# Editing a nanobody against a bacterial monooxygenase family protein

The target was an antibiotic biosynthesis monooxygenase family protein from Pseudomonadota, possibly a single domain of it. The site combined its N-terminal segment, a nearby strand, and a helix and loop leading into that strand.

Target sequence: MDETSPVERQLAAEAAPAVLINLLTLDGADKARFPEAWTGDARFMRRQPGIIPTQLHRAIGESPTCLNHALWESTGTFRAAFTHPEFTARLSAYPSTAVASLHLFQQVAANGICAG

Starting nanobody: QVQLQESGGGLVQAGGSLRLSCAASGGISSLKYLAWFRQAPGKAREFAAGIRWANDRTDYEDSVKGRFTISRDNAKNTMYLQMNSLKPEDTAVYYCAASHMAYSRDYITSELFAYWGKGTQVTVSS

Computed backbone of the complex, before any changes:
Amino acid sequence: MDETSPVERQLAAEAAPAVLINLLTLDGADKARFPEAWTGDARFMRRQPGIIPTQLHRAIGESPTCLNHALWESTGTFRAAFTHPEFTARLSAYPSTAVASLHLFQQVAANGICAG
Amino acid sequence: QVQLQESGGGLVQAGGSLRLSCAASGGISSLKYLAWFRQAPGKAREFAAGIRWANDRTDYEDSVKGRFTISRDNAKNTMYLQMNSLKPEDTAVYYCAASHMAYSRDYITSELFAYWGKGTQVTVSS
């Protein structure tokens, strides 16, 4: 029961649309290489079915953290792209100190506050 | 192509120890994270332990922390899992896996690993 990660359950679940949040931390020495690797990854992902937008963010100030935010038509379209052999091969281009923490979300409506 | 081969499995009594090995060959310079997963009969494959290639930082599933130790020997391109104080619940097929990206422990899933060994059986009798 407690042997599977939340991400593994999310990749198997059905939800539409799906919001990808991928937080990446890295060593300051590797910081300059990150945008180049991400750009190649993003070009591949832009060609995949079901992506709506993707946006790379960098942490304010000196924090060595980046955030990739993307909207996908469904968990299924994300899983297909995420497990594609070309994507997994492109991961080798990221700096060796990069550590990814990714999660899938659904937007929640709160009346008068935010639209889902 | 990266190839992974496990060894060191077997039968051991509860309280005993085993050391698993995972020999890596092929284009291994691009690997960033090596891990052991295990799969008990009728259960999903689960993360047990992992090690970051760049700095030897280690991650452990809570149920094995303090009992299992992951390490590596760069000269031999081999990762090890030292398993102490073994329990019947540790009975599983143990798989070596490798990825081109490191992941924080709570976000590790088997789908993130590009390369897998064939597995080695560990059986812990009571």

No experiment was performed; all structures and effects on binding were computed. Residues are numbered sequentially along each chain, without an antibody numbering scheme. Each step edited the best design so far, called the template. Edits always refer to the binder, and target residues are labelled as such.

## CDR3 along the target's strand and N-terminal helix

Once R52K+A102L+S104H+S110D was made in step 1, the predicted interaction was undermined. The variant could not be placed reliably. In the template, R52 of CDR2 and A102 of CDR3 rested against target V99, A102 and S104 made backbone hydrogen bonds with target A100, and S110 hydrogen-bonded to target E8. Larger side chains may have crowded the strand pairing, and aspartate may have repelled the glutamate, but no single edit could be blamed.

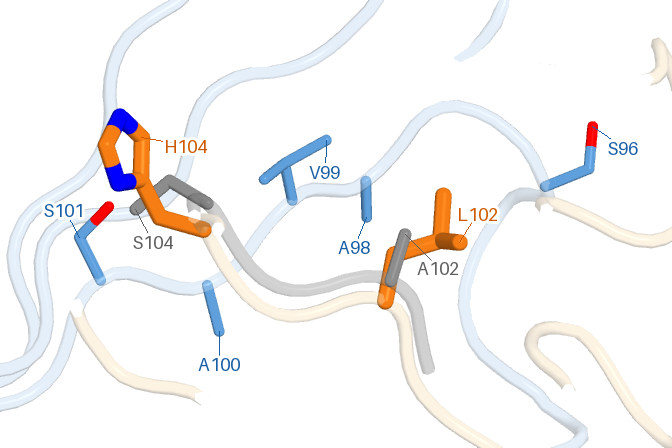
A102L and S104H near target V99, A100 and S101, with old side chains in gray, new ones in orange and target residues in blue. Only one of the repeated predictions is pictured each time, with dashes for its possible hydrogen bonds; the discussion ignores those that don't recur across predictions.

Step 2, T109S in CDR3, was predicted to stabilize binding. Serine kept threonine's hydrogen bond and packing with target E8 and also reached target V7, while neighboring S110 gained a backbone hydrogen bond to that glutamate. Removing a methyl group probably let the loop settle closer to the helix. This variant became the template.

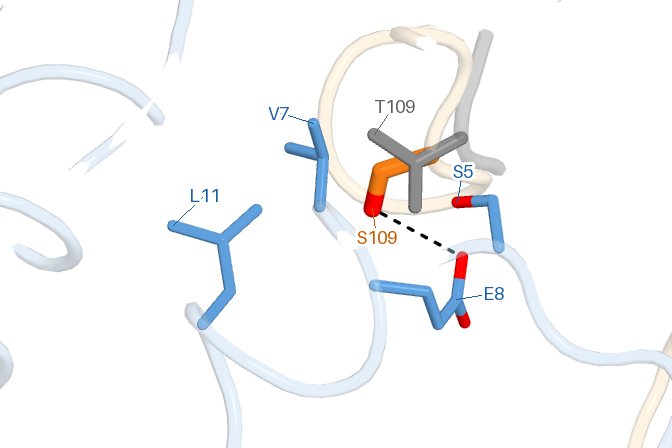
T109S beside target V7, E8 and L11.

For step 3, Y107V, the computed verdict was roughly neutral. Tyrosine had lain across target V7, S101, L102 and H103, whereas valine reached only the first two. Binder Y103 picked up target L102, but S109 lost target V7, and both S109 and the S110 backbone lost hydrogen bonds to target E8. The ring seemed dispensable, yet the template stayed unchanged.

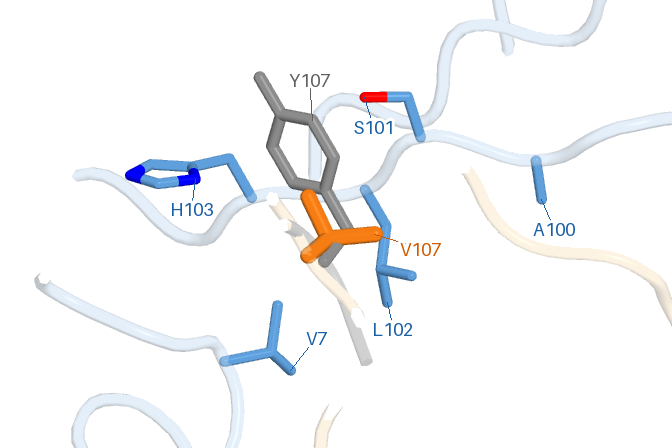
Y107V among target V7, S101, L102 and H103.

## The surface around target L91 and A100

In step 4, Y103V was modelled as an affinity-reducing edit and was not kept. Tyrosine had packed against target A100, while the shorter valine only grazed target V99 and A100. In CDR1, K32 also lost a hydrogen bond to the backbone of target Y94. Valine apparently could not fill the space that tyrosine occupied.

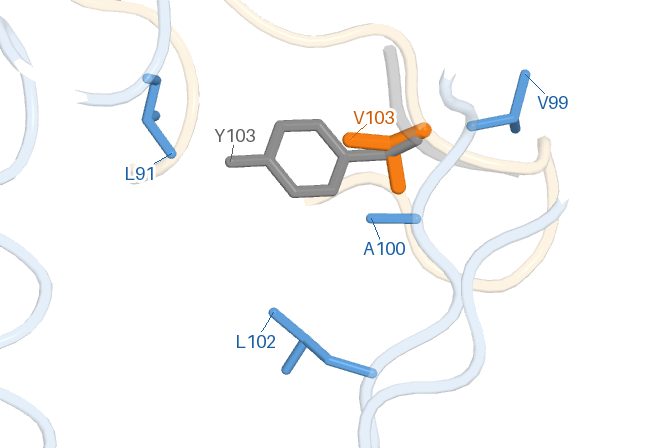
Y103V near target L91, V99 and A100.

With M101E, in step 5, the binder was expected to bind much less strongly, and no convincing complex emerged. Methionine had nestled among target L91, Y94, A98 and A100. Glutamate has a similar reach, but burying its charge among these largely nonpolar groups would probably be costly. Methionine stayed.

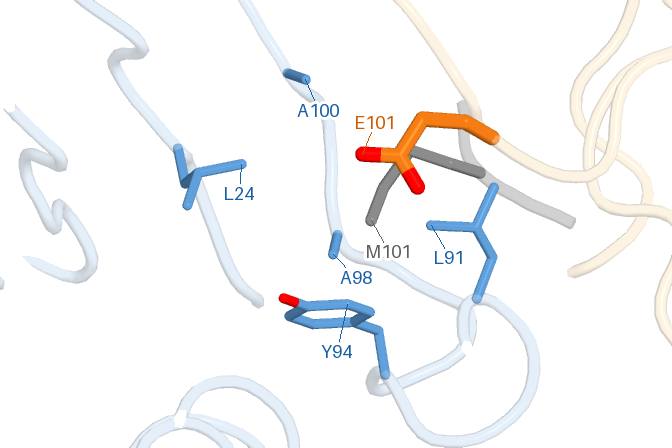
M101E among target L91, Y94, A98 and A100.

## CDR3 and its surroundings

According to the prediction for step 6, S104P+D106W+L112F+A114P bound better than the template. Proline at 104 gave up serine's hydrogen bonds to target A100 and S101 and instead packed against target V99 and S101. W106 leaned on target P6, which aspartate had only brushed. F112 met target V7, L11, F82 and L102, where leucine had made only glancing contact. Position 114 remained at the fringe of target T88.

Elsewhere, K32 moved its hydrogen bond from the backbone of target S92 to that of target L91 and packed against target Y94. A54 reached target T97, while S109 lost target V7. Broader nonpolar contact plausibly explained the gain, though the edits were not tested separately. All four entered the template.

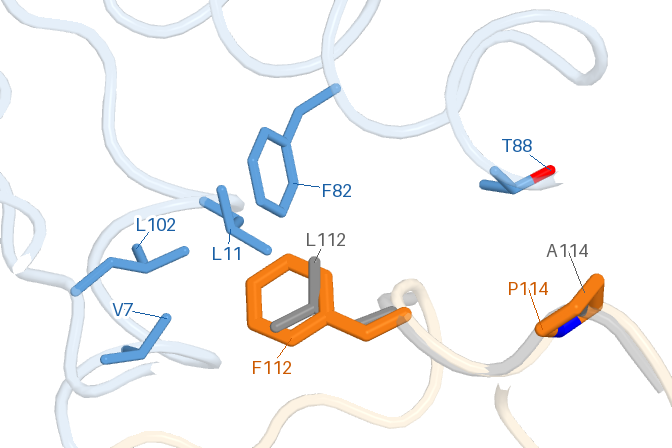
L112F and A114P with target V7, L11, F82, T88 and L102.

Once Y103F was made in step 7, the modelled interaction weakened, so tyrosine stayed. Phenylalanine still lay against target A100, but K32 lost its hydrogen bond to the backbone of target L91. Together with the valine result, this suggested that both ring and hydroxyl mattered, although the contacts did not reveal the hydroxyl's role.

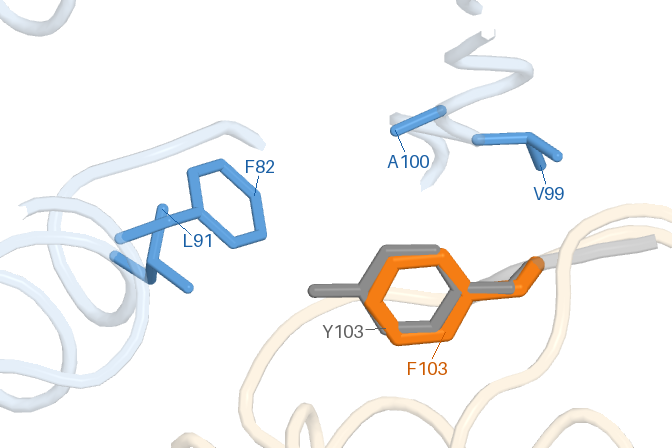
Y103F near target F82, L91, V99 and A100.

Step 8, S109Y, was predicted to be strongly destabilizing for binding and was discarded. Serine had fitted against target E8 and hydrogen-bonded to it, whereas the tyrosine variant had no dependable placement. Since serine had also outperformed threonine, room beside this helix was probably scarce.

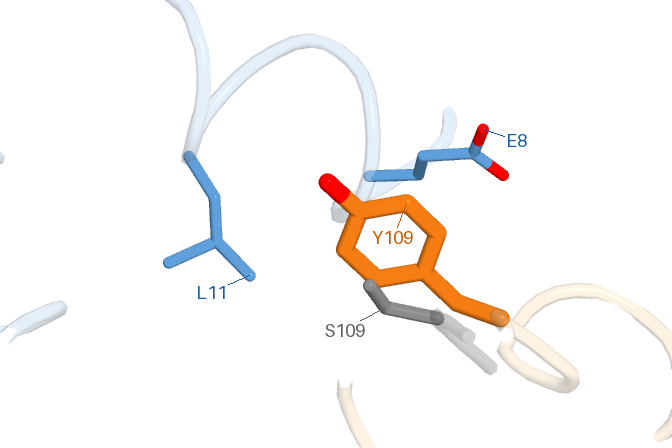
S109Y beside target E8 and L11.

For step 9, A54Q+Y103I+S109Y+F112V, the computed verdict was very unfavorable, and the template stood. No reliable complex was found. The edits replaced A54 against target T97, Y103 against target A100, S109 against target E8, and the F112 ring that lay on a hydrophobic patch. S109Y had been very damaging alone, so little could be learned about the other three.

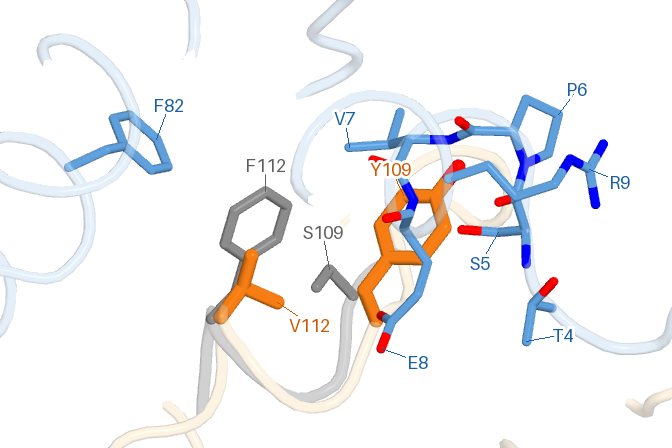
F112V and S109Y laid onto the template's pose, near target V7, E8 and F82.

In step 10, R52E+I108N+S109H+S110K was modelled as sharply reducing affinity and was dropped. Its position on the target was uncertain. Previously, R52 had touched target V99, the I108 backbone had hydrogen-bonded to target S5, and both serines had bonded to target E8. Lysine might seem a good partner for that glutamate, but it arrived with a bulky histidine at the apparently cramped position 109, and their effects could not be separated.

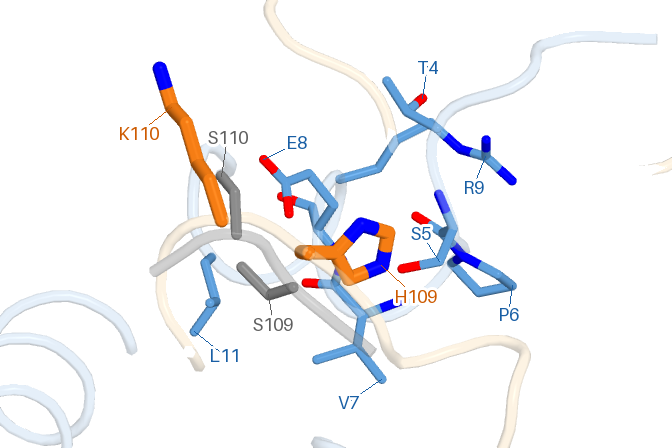
S109H and S110K laid onto the template's pose, near target S5, V7 and E8.

With Y107V, tried again in step 11, the binder was expected to bind more strongly. Valine kept tyrosine's contacts with target V7, S101 and L102. Neighboring W106 gained packing against target V7 and S101, plus a backbone-to-backbone hydrogen bond with target V7. In exchange, P104 lost target V99, and S109 and the S110 backbone lost hydrogen bonds to target E8.

The same edit had been neutral when position 106 held aspartate, so the smaller side chain probably helped by making room for tryptophan. V107 joined the template.

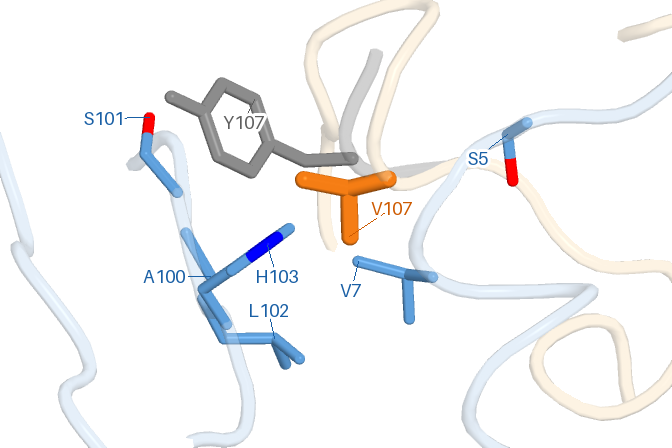
Y107V among target V7, S101, L102 and H103.

## Contacts from CDR1, CDR2 and CDR3

According to the prediction for step 12, Y103V bound far worse than the template. Tyrosine had still rested on target A100, and with valine the complex could no longer be modelled with confidence. The changes to the surrounding loop had apparently not made tyrosine dispensable, and it was retained.

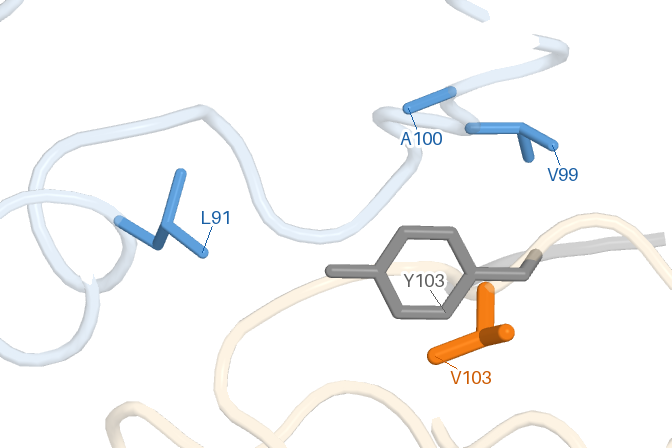
Y103V laid onto the template's pose, near target L91, V99 and A100.

Once S30G was made in step 13, the predicted interaction was essentially preserved. This CDR1 serine had packed against target S92, which glycine scarcely reached. That peripheral contact seemed to contribute little, and with no clear gain the template kept serine.

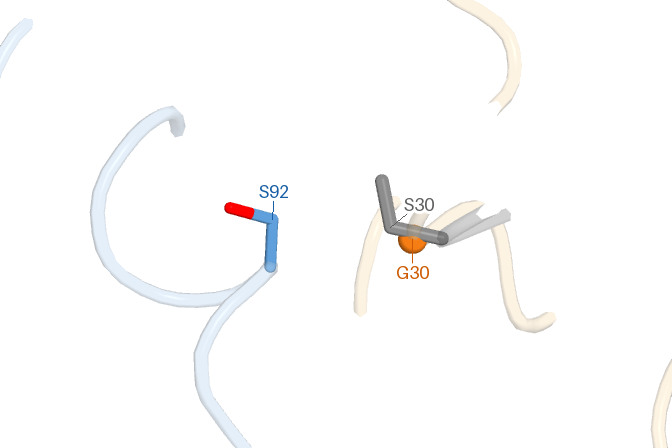
S30G beside target S92.

Step 14, A54G+H100F+Y103D+V107Q, was predicted to destabilize binding severely and was set aside. It yielded no trustworthy arrangement. A54 had only skimmed target S96 and T97, but H100 had packed against target L91 and S92, Y103 against target A100, and V107 against target V7, S101 and L102. Charged and polar groups at the last two positions were plausible culprits, though neither was tested alone.

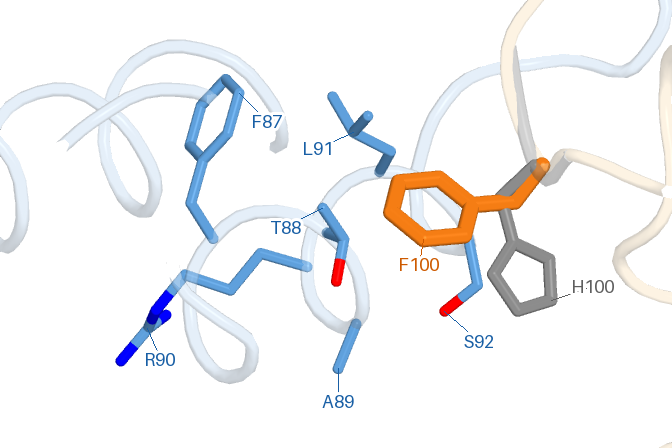
H100F laid onto the template's pose, near target T88, L91 and S92.

For step 15, S30A+P104L+R105M+E111D, the computed verdict was strongly unfavorable, and the template was unchanged. A30 loosened the contact with target S92, and M105 lost arginine's hydrogen bond to the backbone of target E3. M101, W106 and K32 lost packing against target V99, P6 and Y94, respectively.

There were gains too. L104 added packing against target V99 and restored the backbone bond to target A100. D111 formed a salt bridge with target R79, which glutamate had merely touched, and S109 and S110 regained bonds to target E8. The contacts did not readily explain so large a decline, a reminder that extra polar bonds need not improve a design.

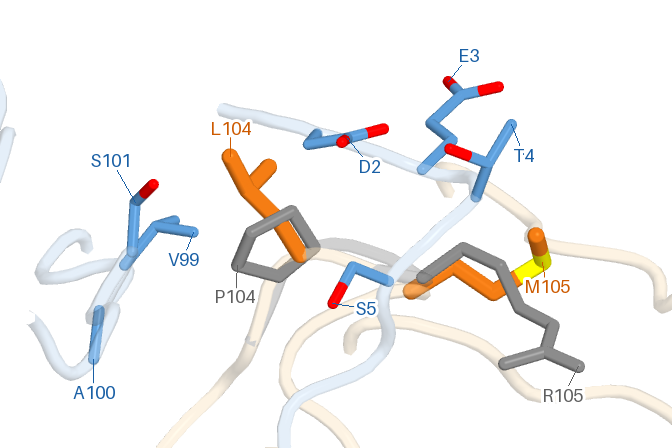
P104L and R105M near target E3, V99, A100 and S101.

## What the target wants from a binder

The best design came from step 11 and carried S104P+D106W+Y107V+T109S+L112F+A114P. Its predicted binding was far better than that of the starting nanobody, with moderate confidence in the modelled interface.

Final sequence: QVQLQESGGGLVQAGGSLRLSCAASGGISSLKYLAWFRQAPGKAREFAAGIRWANDRTDYEDSVKGRFTISRDNAKNTMYLQMNSLKPEDTAVYYCAASHMAYPRWVISSEFFPYWGKGTQVTVSS

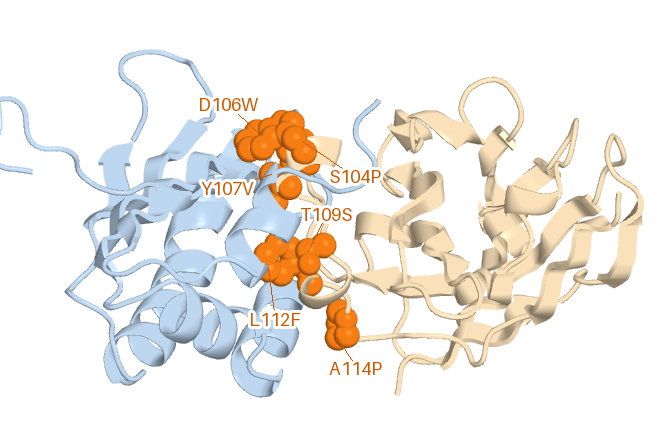
The final complex, with the target in pale blue, the binder in pale orange and the side chains that differ from the start as orange spheres.

The predictions favored a CDR3 that paired with the target's strand through the A102 backbone and covered the nonpolar surface on either side. They favored hydrophobic methionine at 101, among target L91, Y94, A98 and A100, and a complete tyrosine at 103. Tryptophan at 106 worked best beside a compact valine at 107, together covering target V7 and the strand, while position 109 suited a small serine against target E8. P104, F112 and P114 were supported only as a group with W106. Outside CDR3, K32 bonded to the target's backbone, whereas the S30 side chain mattered little.

The predictions argued against a negative charge at 101, trimming the tyrosine at 103, adding bulk at 109, and judging an edit without considering its neighbors.